A nanobody against a DUF5678 domain from Chloroflexota

A phenylalanine on a loop, just past the end of a helix, was the landmark of this site. It belonged to our target, a DUF5678 domain-containing protein from Chloroflexota, and our binder was a nanobody of 122 residues. Every structure and outcome here came from a computer model's assessment of the interface, so they are all predictions and none is a measurement.

The target sequence was: MPATLDENIAAYEKMKAYLEAEHFGKWALFYDEEFIDSYDEFEDAGYEAIKRFGLGPYHIRQVGVKRVIRLPFVVE

The starting nanobody was: QVQLVESGGGSVQAGGSLRLSCAASGSISSILVMGWYRQAPGKQRELVAAITKDGDTYYADFVKGRFTISRDNAKNTVYLQMNSLKPEDTAVYYCKARVRSRVNPGGSDPYWGQGTQVTVSS

Predicted starting complex, target first:
Amino acid sequence: MPATLDENIAAYEKMKAYLEAEHFGKWALFYDEEFIDSYDEFEDAGYEAIKRFGLGPYHIRQVGVKRVIRLPFVVE
Amino acid sequence: QVQLVESGGGSVQAGGSLRLSCAASGSISSILVMGWYRQAPGKQRELVAAITKDGDTYYADFVKGRFTISRDNAKNTVYLQMNSLKPEDTAVYYCKARVRSRVNPGGSDPYWGQGTQVTVSS
């Protein structure tokens, strides 16, 4: 079974400094606790996630960008 | 306009230590991540270590616990403590900083220092 969403988020956090140094502002895709790639647009990362991994779970997040949103739904 | 000035390079015997410093000055809104890169003759520049504003760190595999990156946010300065130096660590070491973009929300602009030579003799 693939890694959970929480496990993929944790994998991002372990690589945070590398990602911010090398992929800042791009959309990083994580699956099965691995960094797959970064993309210029969210939609590109989403397309690759679905194409390669179907329903996931996977984690897609814009590197270094914080969202100031006070909703229970979080897109990072 | 941001300027980065490296210092602390020099020559040392294998097994020795050096401490590199990189001070940022100029029109600095917020330094988001700072890091050290190195370039040996005939090789591509490579990331050595990076540290985020919040203190998260990254080290390249070749570091193997020998180097420590740290940062003083009040002084806009990053340090690289280099211990157990080997001849293969010989390179020009460059400081890089990413500063929050004033025009693009969520963006950053990279700045590079001039480099400082580190030479490790066997």

Residues are numbered sequentially along each chain, with no antibody numbering scheme. That phenylalanine was the target's Phe24, and the helix before it presented Lys16, Ala17, Tyr18, Glu20, Ala21 and Glu22. From the nanobody's CDR1, Leu32 lay against Phe24, and Val33 against Glu20 and Ala21. In the framework, Tyr37 hydrogen-bonded to Glu22 and Leu47 touched Tyr18. CDR2 covered Ala17 with Ala50, Thr52 and Tyr58, while Asp56 paired with Lys16. From CDR3, Lys96 and Arg98 hydrogen-bonded to the backbone of Ala21, and Arg98 and Ser108 both met Phe24.

A script chose the mutations. Each candidate was built on the best design so far, which I'll call the parent, and was compared with it.

1. D56F ranked far lower than the parent, our starting design. Asp56, in CDR2, had formed a salt bridge with the target's Lys16, and the model could not place the phenylalanine variant with confidence. A neutral ring cannot supply that charge pairing, so the lost charge, the added bulk or both may have been responsible.

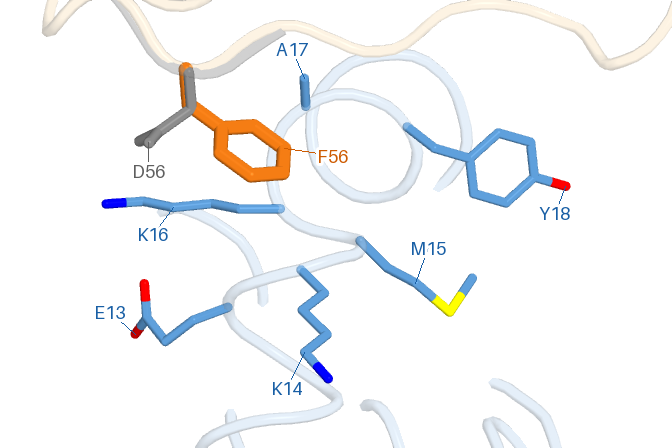
D56F is laid onto the parent's pose near the target's Glu13, Lys16 and Ala17, with the old side chain in gray, the new one in orange and target residues in blue. Throughout, dashed lines are the polar contacts of just the one model drawn; a bond that most other predictions lack is treated as absent in the text.

2. Y58E was much less likely to bind, by the model. The ring of Tyr58, also in CDR2, had rested on the target's Ala17 and Tyr18, and with glutamate no reliable pose emerged. My inference is that a charged, flexible side chain made a poor cover for a methyl group and an aromatic ring.

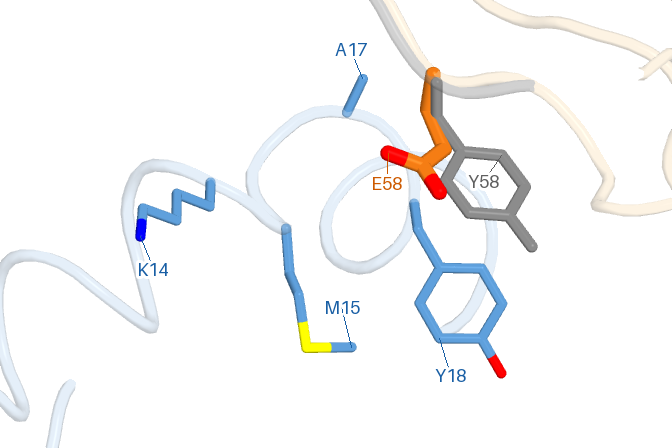
Y58E is overlaid on the parent's pose beside the target's Ala17 and Tyr18.

3. With A50I, the candidate scored far below the parent. Ala50 of CDR2 had sat directly against the target's Ala17, and the isoleucine version had no dependable placement. Two alanines in contact let the backbones come close, and there was probably no room between them for a larger, branched side chain.

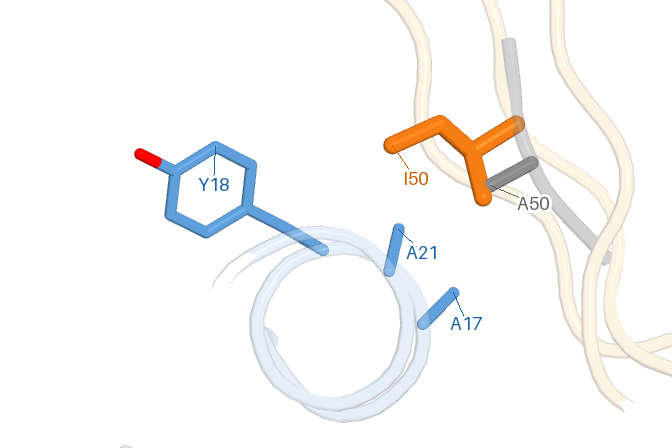
A50I is shown with the target's Ala17, Tyr18 and Ala21.

4. D54W underperformed in silico by a wide margin. Asp54, in CDR2, had only grazed the target's Lys16, yet tryptophan left the binding pose uncertain. So faint a contact does not explain so large a drop. The mutation might have disturbed the loop's shape or removed a helpful charge near the lysine.

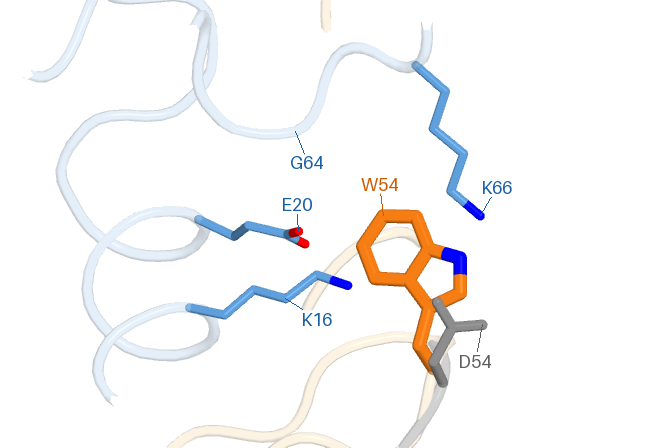
D54W is superimposed on the parent's pose near the target's Lys16, Glu20 and Lys66.

5. Y58W was a better predicted binder than the parent. Tryptophan lay on the same target residues as tyrosine had, Ala17 and Tyr18. With the partners unchanged, the likely reason was that the broader indole ring covered this patch more fully. The mutation was carried forward, and this candidate became the parent.

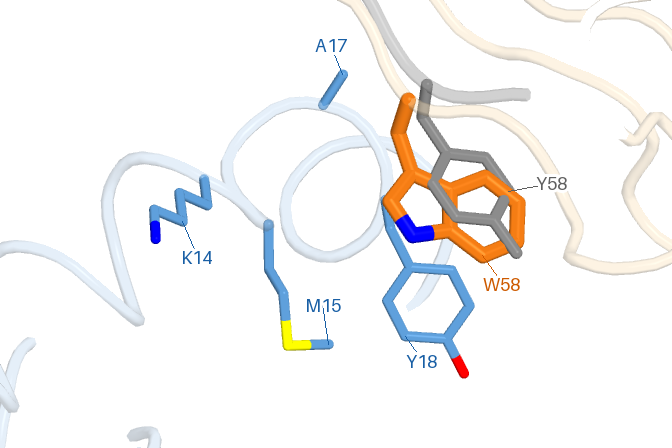
Y58W is shown against the target's Ala17 and Tyr18.

6. R98Y scored far below the new parent. There, Arg98 of CDR3 had hydrogen-bonded to the backbone of the target's Ala21 and leaned on both Ala21 and Phe24. Tyrosine kept only the Phe24 contact. Elsewhere, the nanobody's Tyr37 gained a hydrogen bond to the Ala21 backbone, Leu47 reached Ala21 and Thr52 reached Glu20, but these did not compensate. Backbone carbonyls at the end of a helix are good partners for a positive hydrogen-bond donor, which may be why arginine suited this spot.

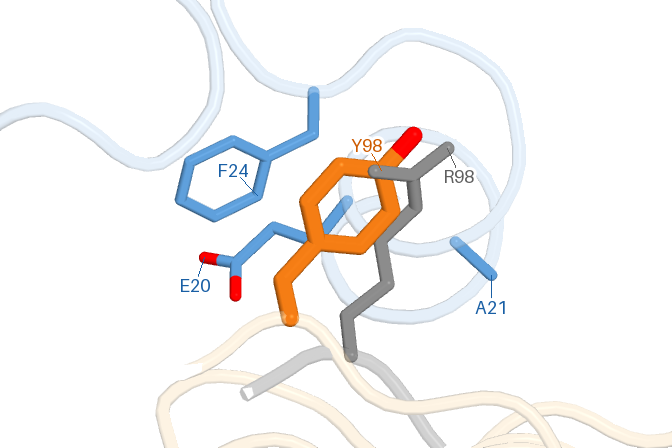
R98Y is shown with the target's Glu20, Ala21 and Phe24.

7. W58V ranked much lower than the parent. Trp58 had covered the target's Ala17 and Tyr18, whereas valine yielded no trustworthy complex. Valine is nonpolar but short, so hydrophobic character alone appeared insufficient. Taken with the glutamate result, this suggested that the position needed a large, flat ring.

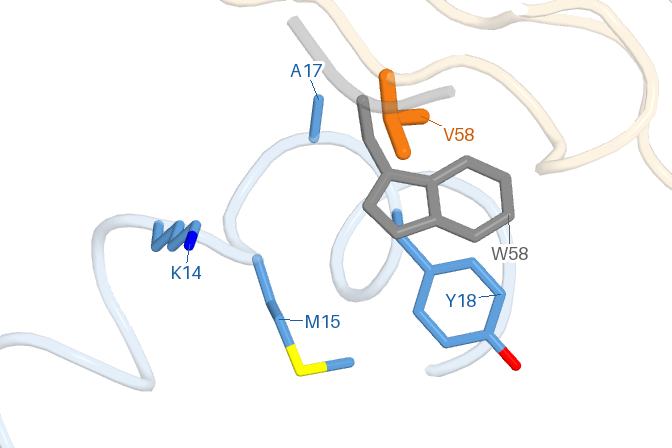
W58V is shown next to the target's Ala17 and Tyr18.

8. T52M made a far poorer predicted binder. In the parent, Thr52 of CDR2 touched the target's Lys16 and Ala17, and with methionine the model settled on no convincing arrangement. A longer side chain without the hydroxyl may have been hard to accommodate so close to the helix and its charged residues.

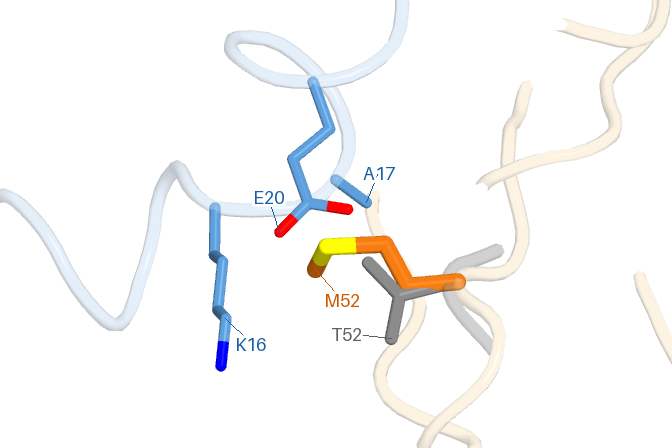
T52M is laid onto the parent's pose by the target's Lys16, Ala17 and Glu20.

9. T52V was less likely to bind than the parent, by the model. Valine kept threonine's contacts with the target's Lys16 and Ala17 and added Glu20. The nanobody's Asp54 gained a salt bridge to Lys16, while Asp56 pressed against that lysine and came close to the like-charged Glu13 of the target. Valine is nearly threonine's shape, with a methyl for the hydroxyl, so lost polarity was a plausible cause, though repulsion between the two acids could have contributed.

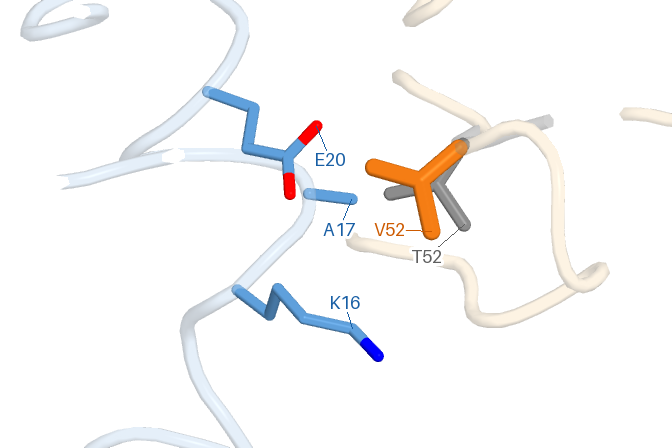
T52V is shown with the target's Lys16, Ala17 and Glu20.

10. V33Y underperformed the parent heavily in silico. Val33, in CDR1, had fitted against the target's Glu20 and Ala21, and the tyrosine variant could not be confidently positioned. As at position 50, the side chain faced an alanine at close range, and a ring probably crowded the helix.

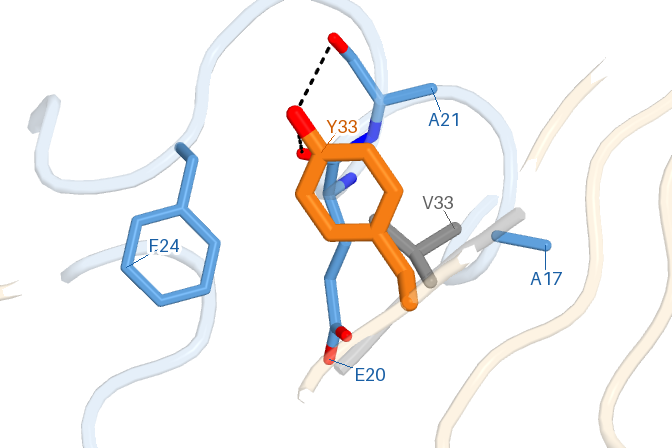
V33Y is shown among the target's Ala17, Glu20, Ala21 and Phe24.

11. S108N scored about level with the parent. At this CDR3 position, asparagine touched the target's Phe24 just as serine had. The nanobody's Thr52 picked up a contact with Glu20, and Arg98 a hydrogen bond to that residue's backbone, without a clear benefit. Either small polar side chain seemed acceptable here, and the parent stayed as it was.

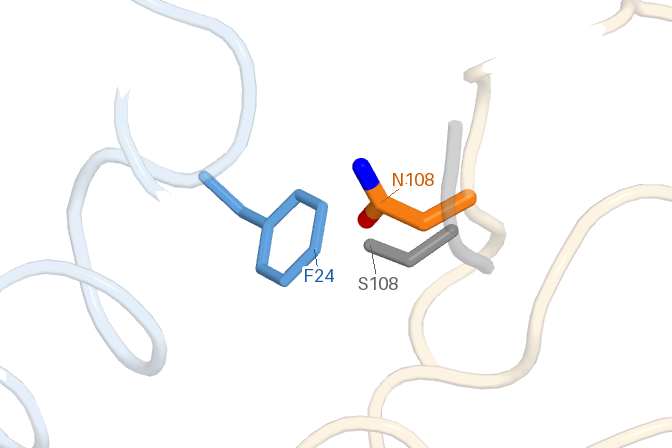
S108N is shown beside the target's Phe24.

12. G107P ranked roughly alongside the parent. Gly107 of CDR3 had hardly reached the target's Phe24, whereas proline settled against the ring and the neighboring Ser108 lost its own contact with it. The nanobody's Leu47 also met Ala21, and Thr52 met Glu20. Proline is often a good partner for an aromatic ring, but here one contact apparently just replaced another, and the mutation was not kept.

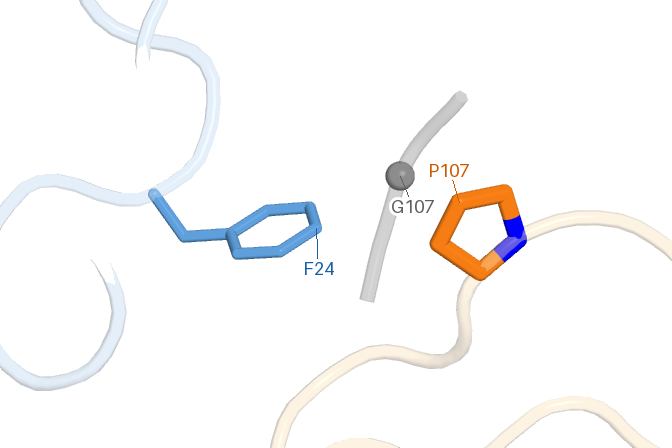
G107P is shown with the target's Phe24.

13. R98I was a much poorer predicted binder than the parent. Isoleucine still touched the target's Phe24, but arginine's hydrogen bond to the Ala21 backbone and its packing on that residue were both gone. This echoed the tyrosine result and suggested that contact with Phe24 was not enough at this position.

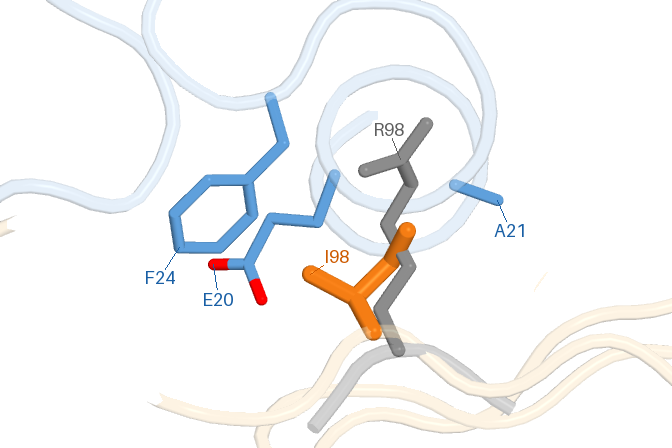
R98I is shown near the target's Glu20, Ala21 and Phe24.

14. For R98L, the model found binding far less likely. Where arginine had engaged the target's Ala21 and Phe24, leucine gave no pose that could be trusted. Tyrosine, isoleucine and leucine differ in shape, but all lack arginine's reach and positive charge, which pointed to the guanidinium group and its backbone hydrogen bond as the important features.

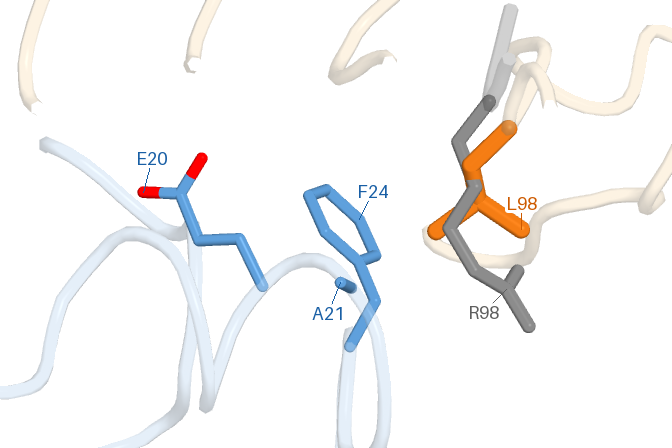
R98L is shown alongside the target's Glu20, Ala21 and Phe24.

15. V33I performed about the same as the parent in silico. Isoleucine retained valine's contacts with the target's Glu20 and Ala21 and extended to Ala17. The nanobody's Tyr37 gained a hydrogen bond to the Ala21 backbone and Leu47 touched Ala21, while Ser108 came away from Phe24. There seemed to be room for one extra carbon, though not for tyrosine's ring. Valine stayed.

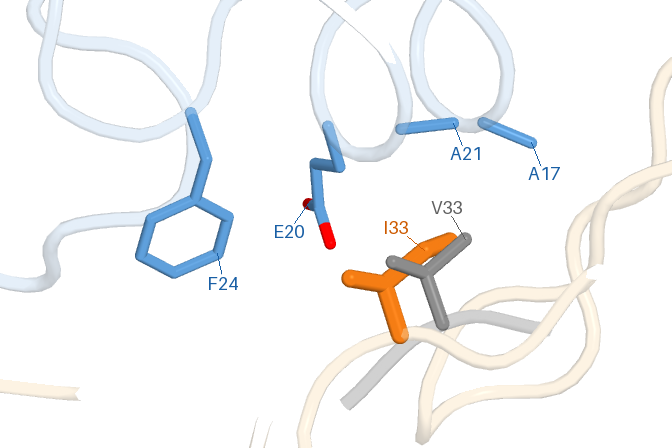
V33I is shown with the target's Ala17, Glu20, Ala21 and Phe24.

16. T52L scored below the parent. Like valine, leucine kept threonine's contacts with the target's Lys16 and Ala17 and added Glu20. Nonpolar side chains of different sizes had now all lost ground here, perhaps because none could offer a hydrogen bond in these charged surroundings.

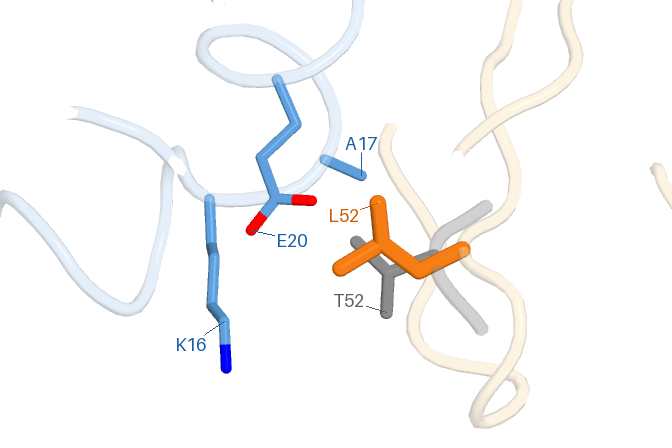
T52L is shown against the target's Lys16, Ala17 and Glu20.

17. T52N outperformed the parent in silico. Asparagine gave up threonine's contacts with the target's Lys16 and Ala17, and instead lay against Glu20 and hydrogen-bonded to it. The nanobody's Lys96 also gained a salt bridge with Glu22, while Arg98 lost its contact with Phe24. Leucine is similar in size and had also reached Glu20, so the amide's hydrogen bond was the likely advantage, possibly helped by the new salt bridge. This mutation was carried forward.

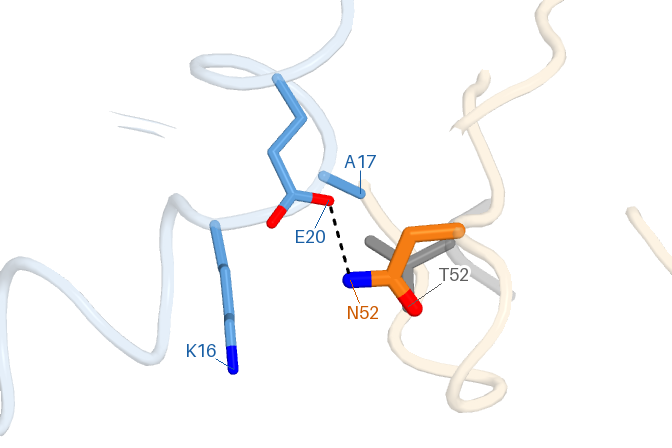
T52N is shown with the target's Lys16, Ala17 and Glu20.

The best design overall was therefore Y58W+T52N. It ranked far higher than the starting nanobody, although the model was only moderately confident of its interface.

Its sequence was: QVQLVESGGGSVQAGGSLRLSCAASGSISSILVMGWYRQAPGKQRELVAAINKDGDTWYADFVKGRFTISRDNAKNTVYLQMNSLKPEDTAVYYCKARVRSRVNPGGSDPYWGQGTQVTVSS

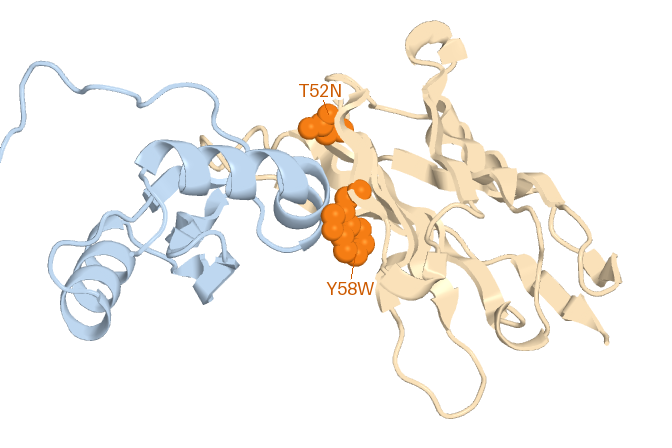
The whole final complex is shown with the target in pale blue, the nanobody in pale orange and the side chains of Trp58 and Asn52 as orange spheres.

So what did this target want from a binder? The predictions favored a close fit over the helix's two alanines, with alanine at nanobody position 50 facing Ala17, and valine or isoleucine at 33 facing Ala21. They favored a large aromatic at 58 across the target's Ala17 and Tyr18, with tryptophan the best of those tried. Toward the end of the helix they favored hydrogen-bond donors, namely asparagine at 52 for Glu20 and arginine at 98 for the Ala21 backbone. The nanobody's Tyr37 and Lys96 engaged Glu22, and its Leu32 and Leu47 touched Phe24 and Tyr18 respectively, but these positions were never varied.

The changes to avoid, by the model, were added bulk at 50, a ring at 33, a short or acidic residue at 58, and hydrophobic replacements at 52 or 98. Aromatics in place of the aspartates at 54 and 56 also fared poorly, even though neither aspartate was among the main contacts of the final complex. Prominent as Phe24 was, the mutations beside it at 107 and 108 made little difference, and the predicted gains came from matching size and polarity along the helix.